# Nanobody variants against a ribonuclease P protein

Target, the ribonuclease P protein component from Campylobacterales: MSCLSKEYRLNSSRDFRQIYQSGKKWHTPSFVAFFRSSEKLEIGFVTSKKVGNAVFRNKARRRLRAIVLENENIIITGKYVFVAKDELFNKSYIELQKDFNFAFKRLNLYK

Starting nanobody: QVQLVETGGGLVQPGGSLRLSCTASGFTSSFGSMNWVRQAPGKGLEWLSGILLDVDFDYYVDSVKGRFTISRDNAKNTLYLQMNSLQPDDTAVYFCARDDSGGSVLSNAKTYWGQGTQVTVSS

Predicted structure:
Amino acid sequence: MSCLSKEYRLNSSRDFRQIYQSGKKWHTPSFVAFFRSSEKLEIGFVTSKKVGNAVFRNKARRRLRAIVLENENIIITGKYVFVAKDELFNKSYIELQKDFNFAFKRLNLYK
Amino acid sequence: QVQLVETGGGLVQPGGSLRLSCTASGFTSSFGSMNWVRQAPGKGLEWLSGILLDVDFDYYVDSVKGRFTISRDNAKNTLYLQMNSLQPDDTAVYFCARDDSGGSVLSNAKTYWGQGTQVTVSS
Repeated sequence: MSCLSKEYRLNSSRDFRQIYQSGKKWHTPSFVAFFRSSEKLEIGFVTSKKVGNAVFRNKARRRLRAIVLENENIIITGKYVFVAKDELFNKSYIELQKDFNFAFKRLNLYK
Repeated sequence: QVQLVETGGGLVQPGGSLRLSCTASGFTSSFGSMNWVRQAPGKGLEWLSGILLDVDFDYYVDSVKGRFTISRDNAKNTLYLQMNSLQPDDTAVYFCARDDSGGSVLSNAKTYWGQGTQVTVSS
């Protein structure tokens, strides 16, 4: 199933709070990833107000989503939140892929 | 050598307020999180709130959201927890915790802990 379907998106502030409350996290130069084990794959993308303007924030979200979609069949089922950092705007797609892979290996999030 | 020191605990009446402080020293990493965790008498550790060091982002357990506010002063290397509307159930030892590497604060062997400060809410 695709990460783009409505069923795979974190939609409520309650869902975000649950993952923050009990989740694992990993810091990379471009983002912080949160994870909480769950029976459904649900993914959220967050930026702080300090991260660029709206255009840059939408670009960051699209790029992280693309990386997640490339890996959706090999990552562990659960709730994910990605918090974008300012440095993300200066990264190539390949550099973002390296940060993603490093975080997921460190958190043991690949099947 | 790394160190976390909590202060500001004490005795307060129900409905009262306290501000806890945690002074950090010896840490060189700009990544990670600072956290408040408590342990009520006879209970396990309960994570309450965290703040990320490398992005402006703070988060809370549901039971304290709206009553507790986490903040930091980078110039003083100090983490704060403002606690309002305190109730007897908030009685606990409150710990400052720092995680530089990731994972869950409560289960990561590399988490750094302070010695804790006692908060007692009683009439």

The site spans a target helix bearing F16, R17 and Y20, strands bearing K25, W26, H27, V32, F34 and V83, and the loop lysines K50 and K85. Numbering runs sequentially along each chain, with no antibody scheme.

All structures and outcomes here are computed predictions, and no binding has been measured. Each mutant is made from the reference, the best design so far, and compared with it.

## CDR1 and CDR2

Binder L52, in CDR2, rests against target K25, H27, V32 and F34. Does L52->K make a better or a worse binder?

Result: A worse binder is predicted. The nanobody docks differently, with K52 reaching target I76, N108 and Y110. The original, largely nonpolar patch probably cannot accommodate a charge.

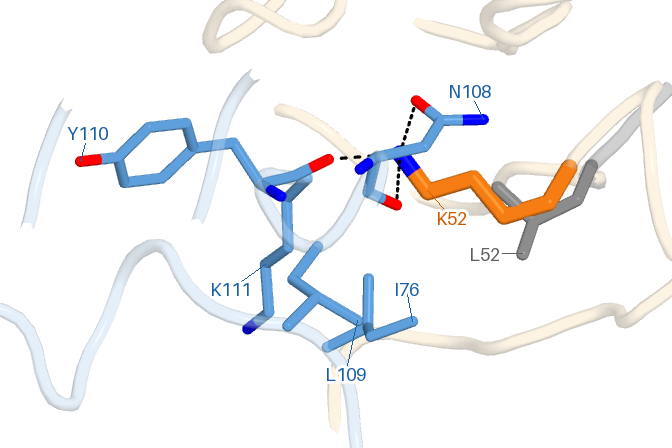
L52->K near target I76, N108 and Y110, with the old binder overlaid on the new pose (old side chain gray, new orange, target blue). Dashes in these pictures mark polar contacts in a single prediction; the text follows the consensus of the predictions, so the two can differ.

Binder F31, in CDR1, only grazes target H27, P29 and K85. What is the effect of F31->I on affinity?

Result: Predicted affinity increases, and this mutant becomes the reference. I31 settles against target H27, suggesting that a compact, branched side chain fits here more readily than a ring.

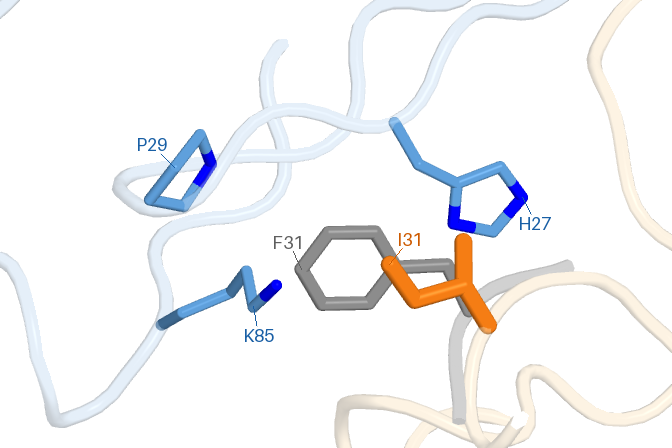
F31->I beside target H27, P29 and K85.

Binder F57, in CDR2, contacts target Y20, F34, V46 and V83. Would F57->P compromise the hold on the target?

Result: Yes, the modelled hold is far weaker. Proline finds no stable contact, the pose shifts, and binder Y59 loses target Y20 and F34. Removing the aromatic ring likely uncovers a hydrophobic surface, and proline may also distort the backbone.

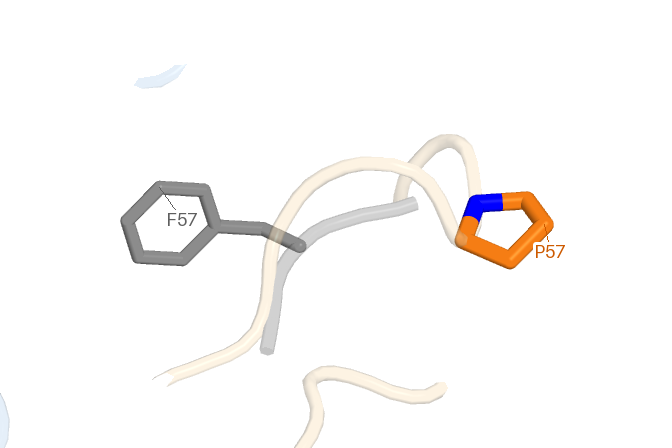
F57->P, with the old binder overlaid on the new pose.

Binder D56, in CDR2, forms a salt bridge with target K50. Is the binder better or worse with D56->Q?

Result: Neither; it is predicted to stay comparable, and D56 is kept. Glutamine still lies against K50 without the charge pairing, so that bridge seems to add little.

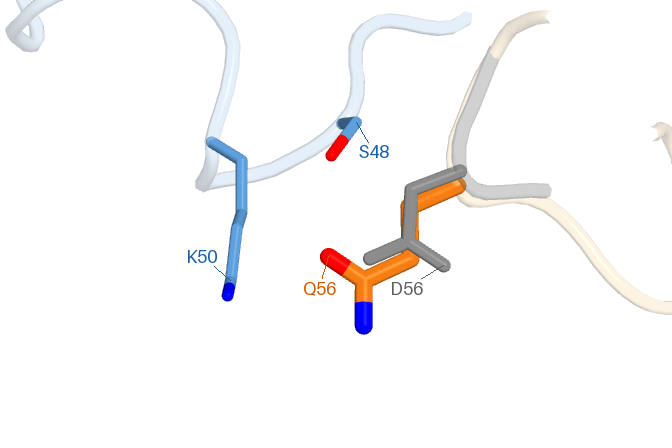
D56->Q beside target S48 and K50.

Binder Y59, in CDR2, leans on target Y20 and F34. How does Y59->F affect affinity?

Result: Computed affinity increases, and the change joins the reference. F59 meets target F16 and Y20, while binder W47 moves from target Q21 to F16 and R17. Shedding the hydroxyl may let these aromatic groups nest more closely.

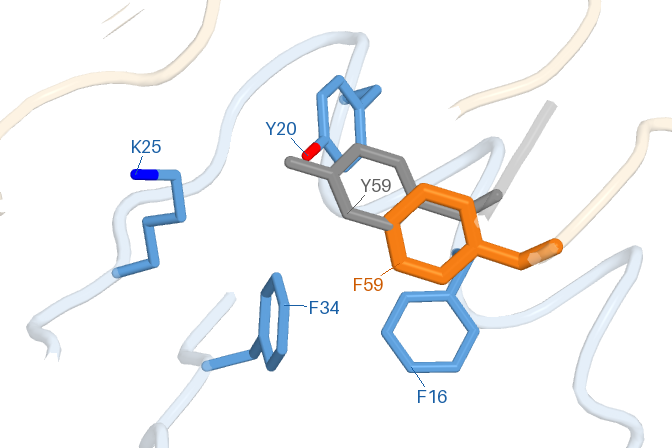
Y59->F among target F16, Y20, K25 and F34.

Binder S33, in CDR1, now hydrogen-bonds to target Y20. Would S33->A loosen the hold?

Result: Unlikely; the hold is expected to tighten, and A33 is carried forward. Alanine only brushes target Y20, K25 and H27, so the contacts do not explain the gain.

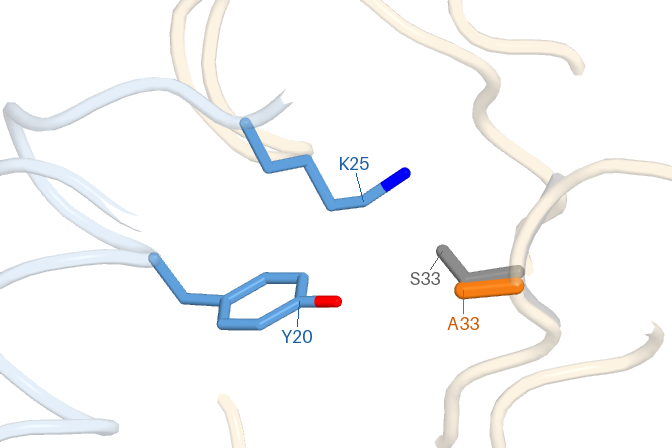
S33->A beside target Y20 and K25.

## CDR3 and the target stretch from Y20 to H27

Binder S104 touches target Y20, hydrogen-bonds to its backbone, and pairs backbone to backbone with target G23. Does S104->H give a better or a worse binder?

Result: A worse one, by prediction. Histidine keeps these bonds and adds target Q21, but binder W47 loses target F16 and R17, and binder Y60 loses its bond to target S13. The larger side chain may nudge the framework out of place.

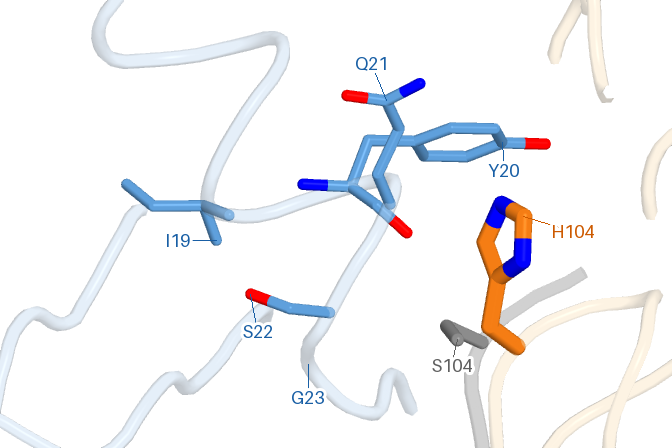
S104->H beside target I19 through G23.

Binder S101 lies against target W26 and hydrogen-bonds to the backbone of target H27. What does S101->L do to affinity?

Result: No discernible effect is predicted, and serine stays. Leucine contacts both residues and bonds to H27 through its backbone, so the serine hydroxyl appears dispensable.

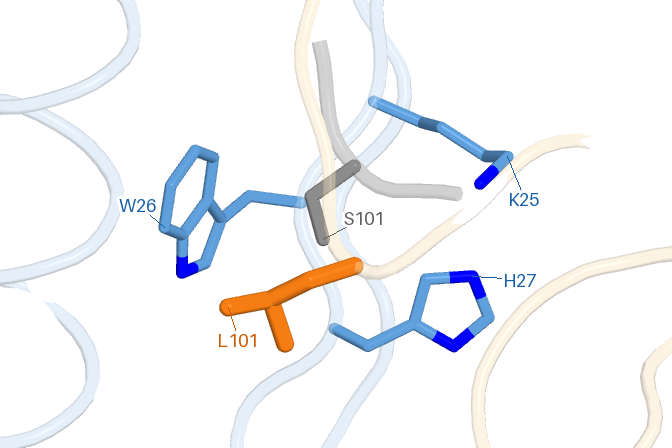
S101->L beside target K25, W26 and H27.

Would S104->D, at the binder serine bonded to target Y20 and G23, compromise the hold?

Result: Yes, the predicted hold weakens greatly. Aspartate loses both bonds and merely skims target Q21 and G23, and binder D100 loses its backbone bond to target K25. A carboxylate cannot donate a hydrogen bond as serine does, which probably suits this close approach to the backbone poorly.

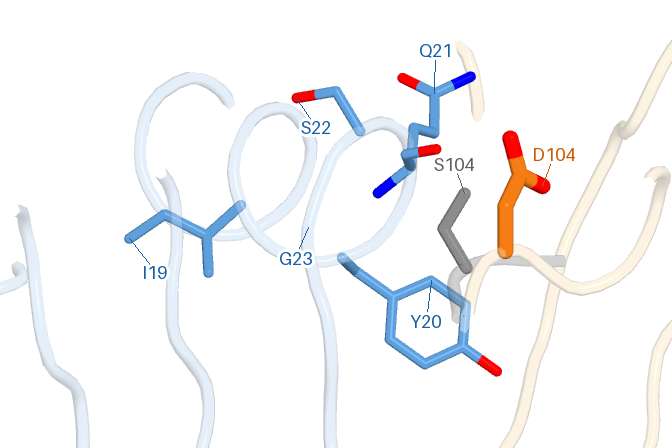
S104->D beside target I19 through G23.

Binder V105 sits against target Y20. Is V105->E a change for the better or the worse?

Result: A far worse binder is predicted. Glutamate lies against target K24 instead, and binder Y60 and D62 lose their bonds to target S13. A neighboring lysine apparently cannot make up for lost nonpolar contact with Y20.

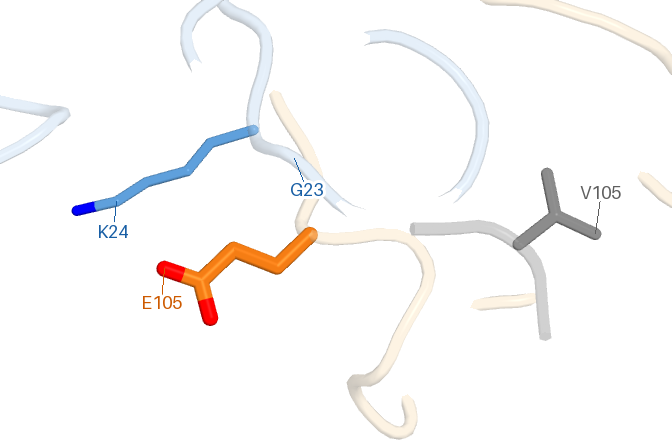
V105->E near target G23 and K24, with the old binder overlaid on the new pose.

How does affinity respond to S101->F, at the binder serine that meets target W26 and H27?

Result: Modelled affinity decreases. Phenylalanine makes the same local contacts as leucine, but binder W47 loses target F16 and binder Y60 loses target S13. The bulkier ring may fit only at the expense of these framework contacts.

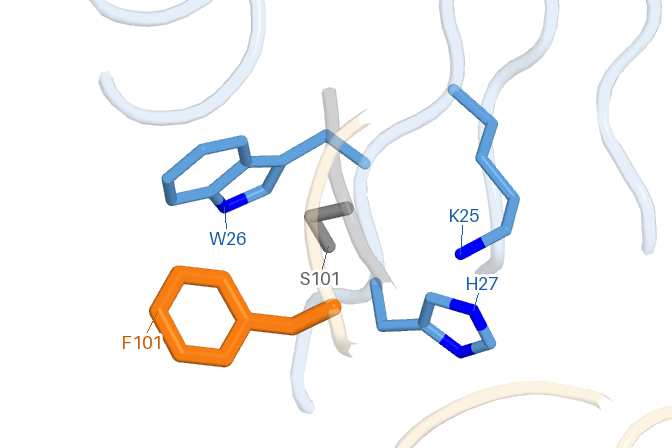
S101->F beside target K25, W26 and H27.

Would V105->M, replacing the binder valine that rests on target Y20, weaken the hold?

Result: Yes, a large loss is predicted. Like glutamate, methionine leaves Y20 for target K24. Since it is uncharged, the two mutants together suggest that valine's short, branched shape matters.

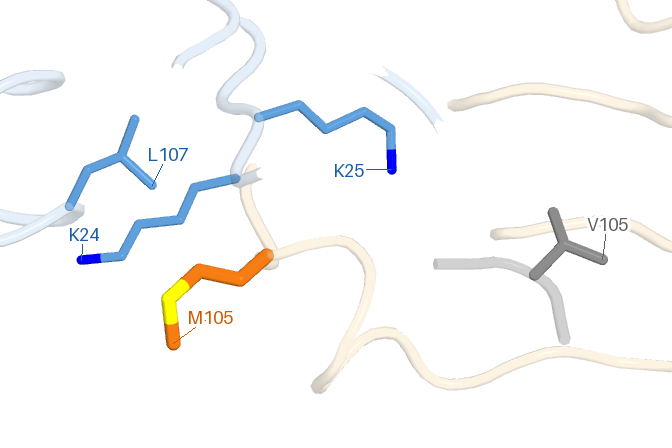
V105->M near target K24, K25 and L107, with the old binder overlaid on the new pose.

Binder D99 forms a salt bridge with target K25. Does D99->M improve or worsen the binder?

Result: It is predicted to be far worse. Methionine reaches target Y20, but the bridge disappears, as does the backbone bond from binder D100 to K25. The acid likely holds this lysine in place for CDR3.

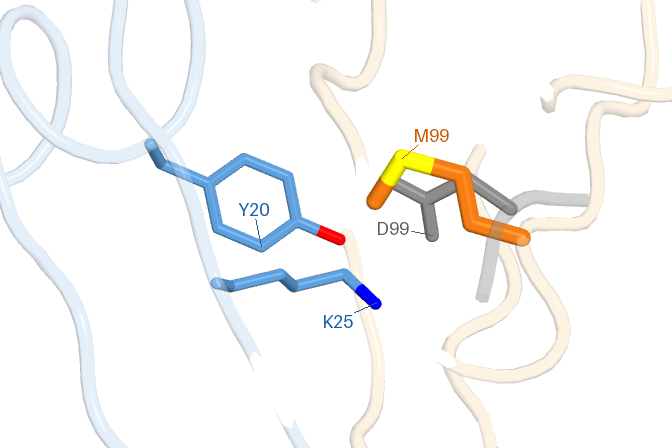
D99->M beside target Y20 and K25.

## Binder loops along the target's strands

Binder F57 now contacts target F16, V46 and V83. What effect does F57->Y have on affinity?

Result: Computed affinity is about the same, and F57 remains. Tyrosine keeps F16 and V46, though not V83. Set beside the proline mutant, this suggests that the aromatic ring matters and an added hydroxyl is tolerated.

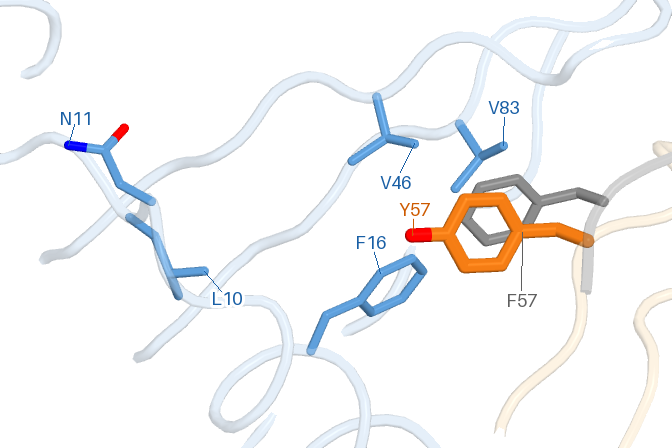
F57->Y among target L10, N11, F16, V46 and V83.

Binder D54, in CDR2, hydrogen-bonds to target H27 and forms a salt bridge with target K85. Would D54->L compromise the hold?

Result: Yes, the expected hold is far weaker. No reliable binding arrangement emerges, so new contacts cannot be assigned. Leucine can make neither polar interaction, which probably removes an anchor.

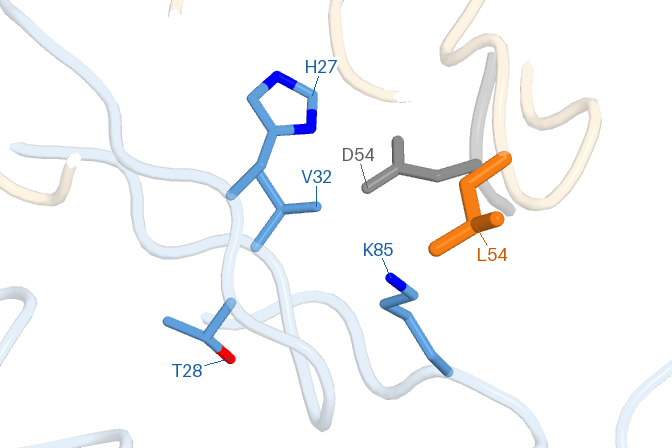
D54->L overlaid on the earlier pose, near target H27, T28, V32 and K85.

Binder G102, in CDR3, pairs its backbone with that of target K25. Does G102->K yield a better or a worse binder?

Result: The prediction is a worse binder. Lysine contacts target W26 and its backbone bond moves to target H27, while binder V105 loses target Y20. Glycine's flexibility may be what permits the original alignment.

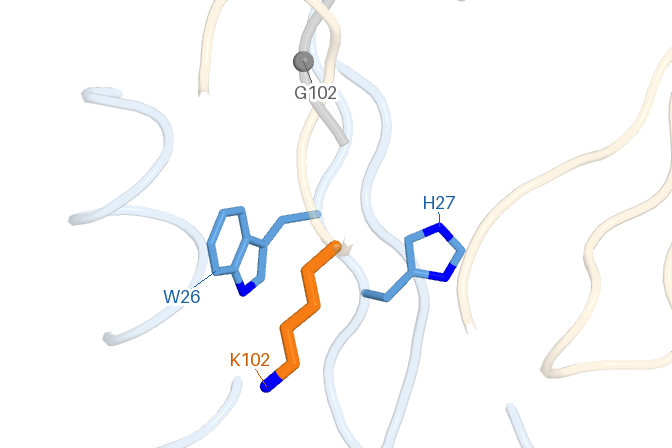
G102->K near target W26 and H27, with the old binder overlaid on the new pose.

## The whole interface

The best design combines F31->I, Y59->F and S33->A. It is predicted to bind far better than the start, with a confidently modelled interface.

Its sequence: QVQLVETGGGLVQPGGSLRLSCTASGFTSSIGAMNWVRQAPGKGLEWLSGILLDVDFDFYVDSVKGRFTISRDNAKNTLYLQMNSLQPDDTAVYFCARDDSGGSVLSNAKTYWGQGTQVTVSS

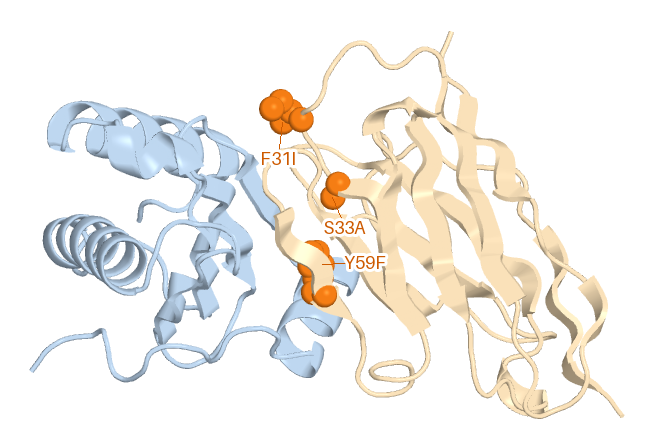
The final complex, with the target pale blue, the binder pale orange and the changed side chains I31, A33 and F59 as orange spheres.

What does this target want from a binder?

The predictions favor a nonpolar face over target F16, Y20, V32, F34 and V83, built from binder W47, leucine at 52, an aromatic ring at 57 and phenylalanine at 59. In CDR1 they prefer isoleucine at 31 and alanine at 33. They also favor acids at binder 54 and 99, facing target K85 and K25, whereas the charge at 56 appears optional.

In CDR3 they favor the small G102 and S104 against the target backbone, and compact V105 on target Y20. Binder position 101 accepts serine or leucine but fares worse with phenylalanine. The changes to avoid, by these predictions, are lysine at 52, proline at 57, nonpolar replacements for the two anchoring acids, and larger or charged side chains at 102, 104 and 105.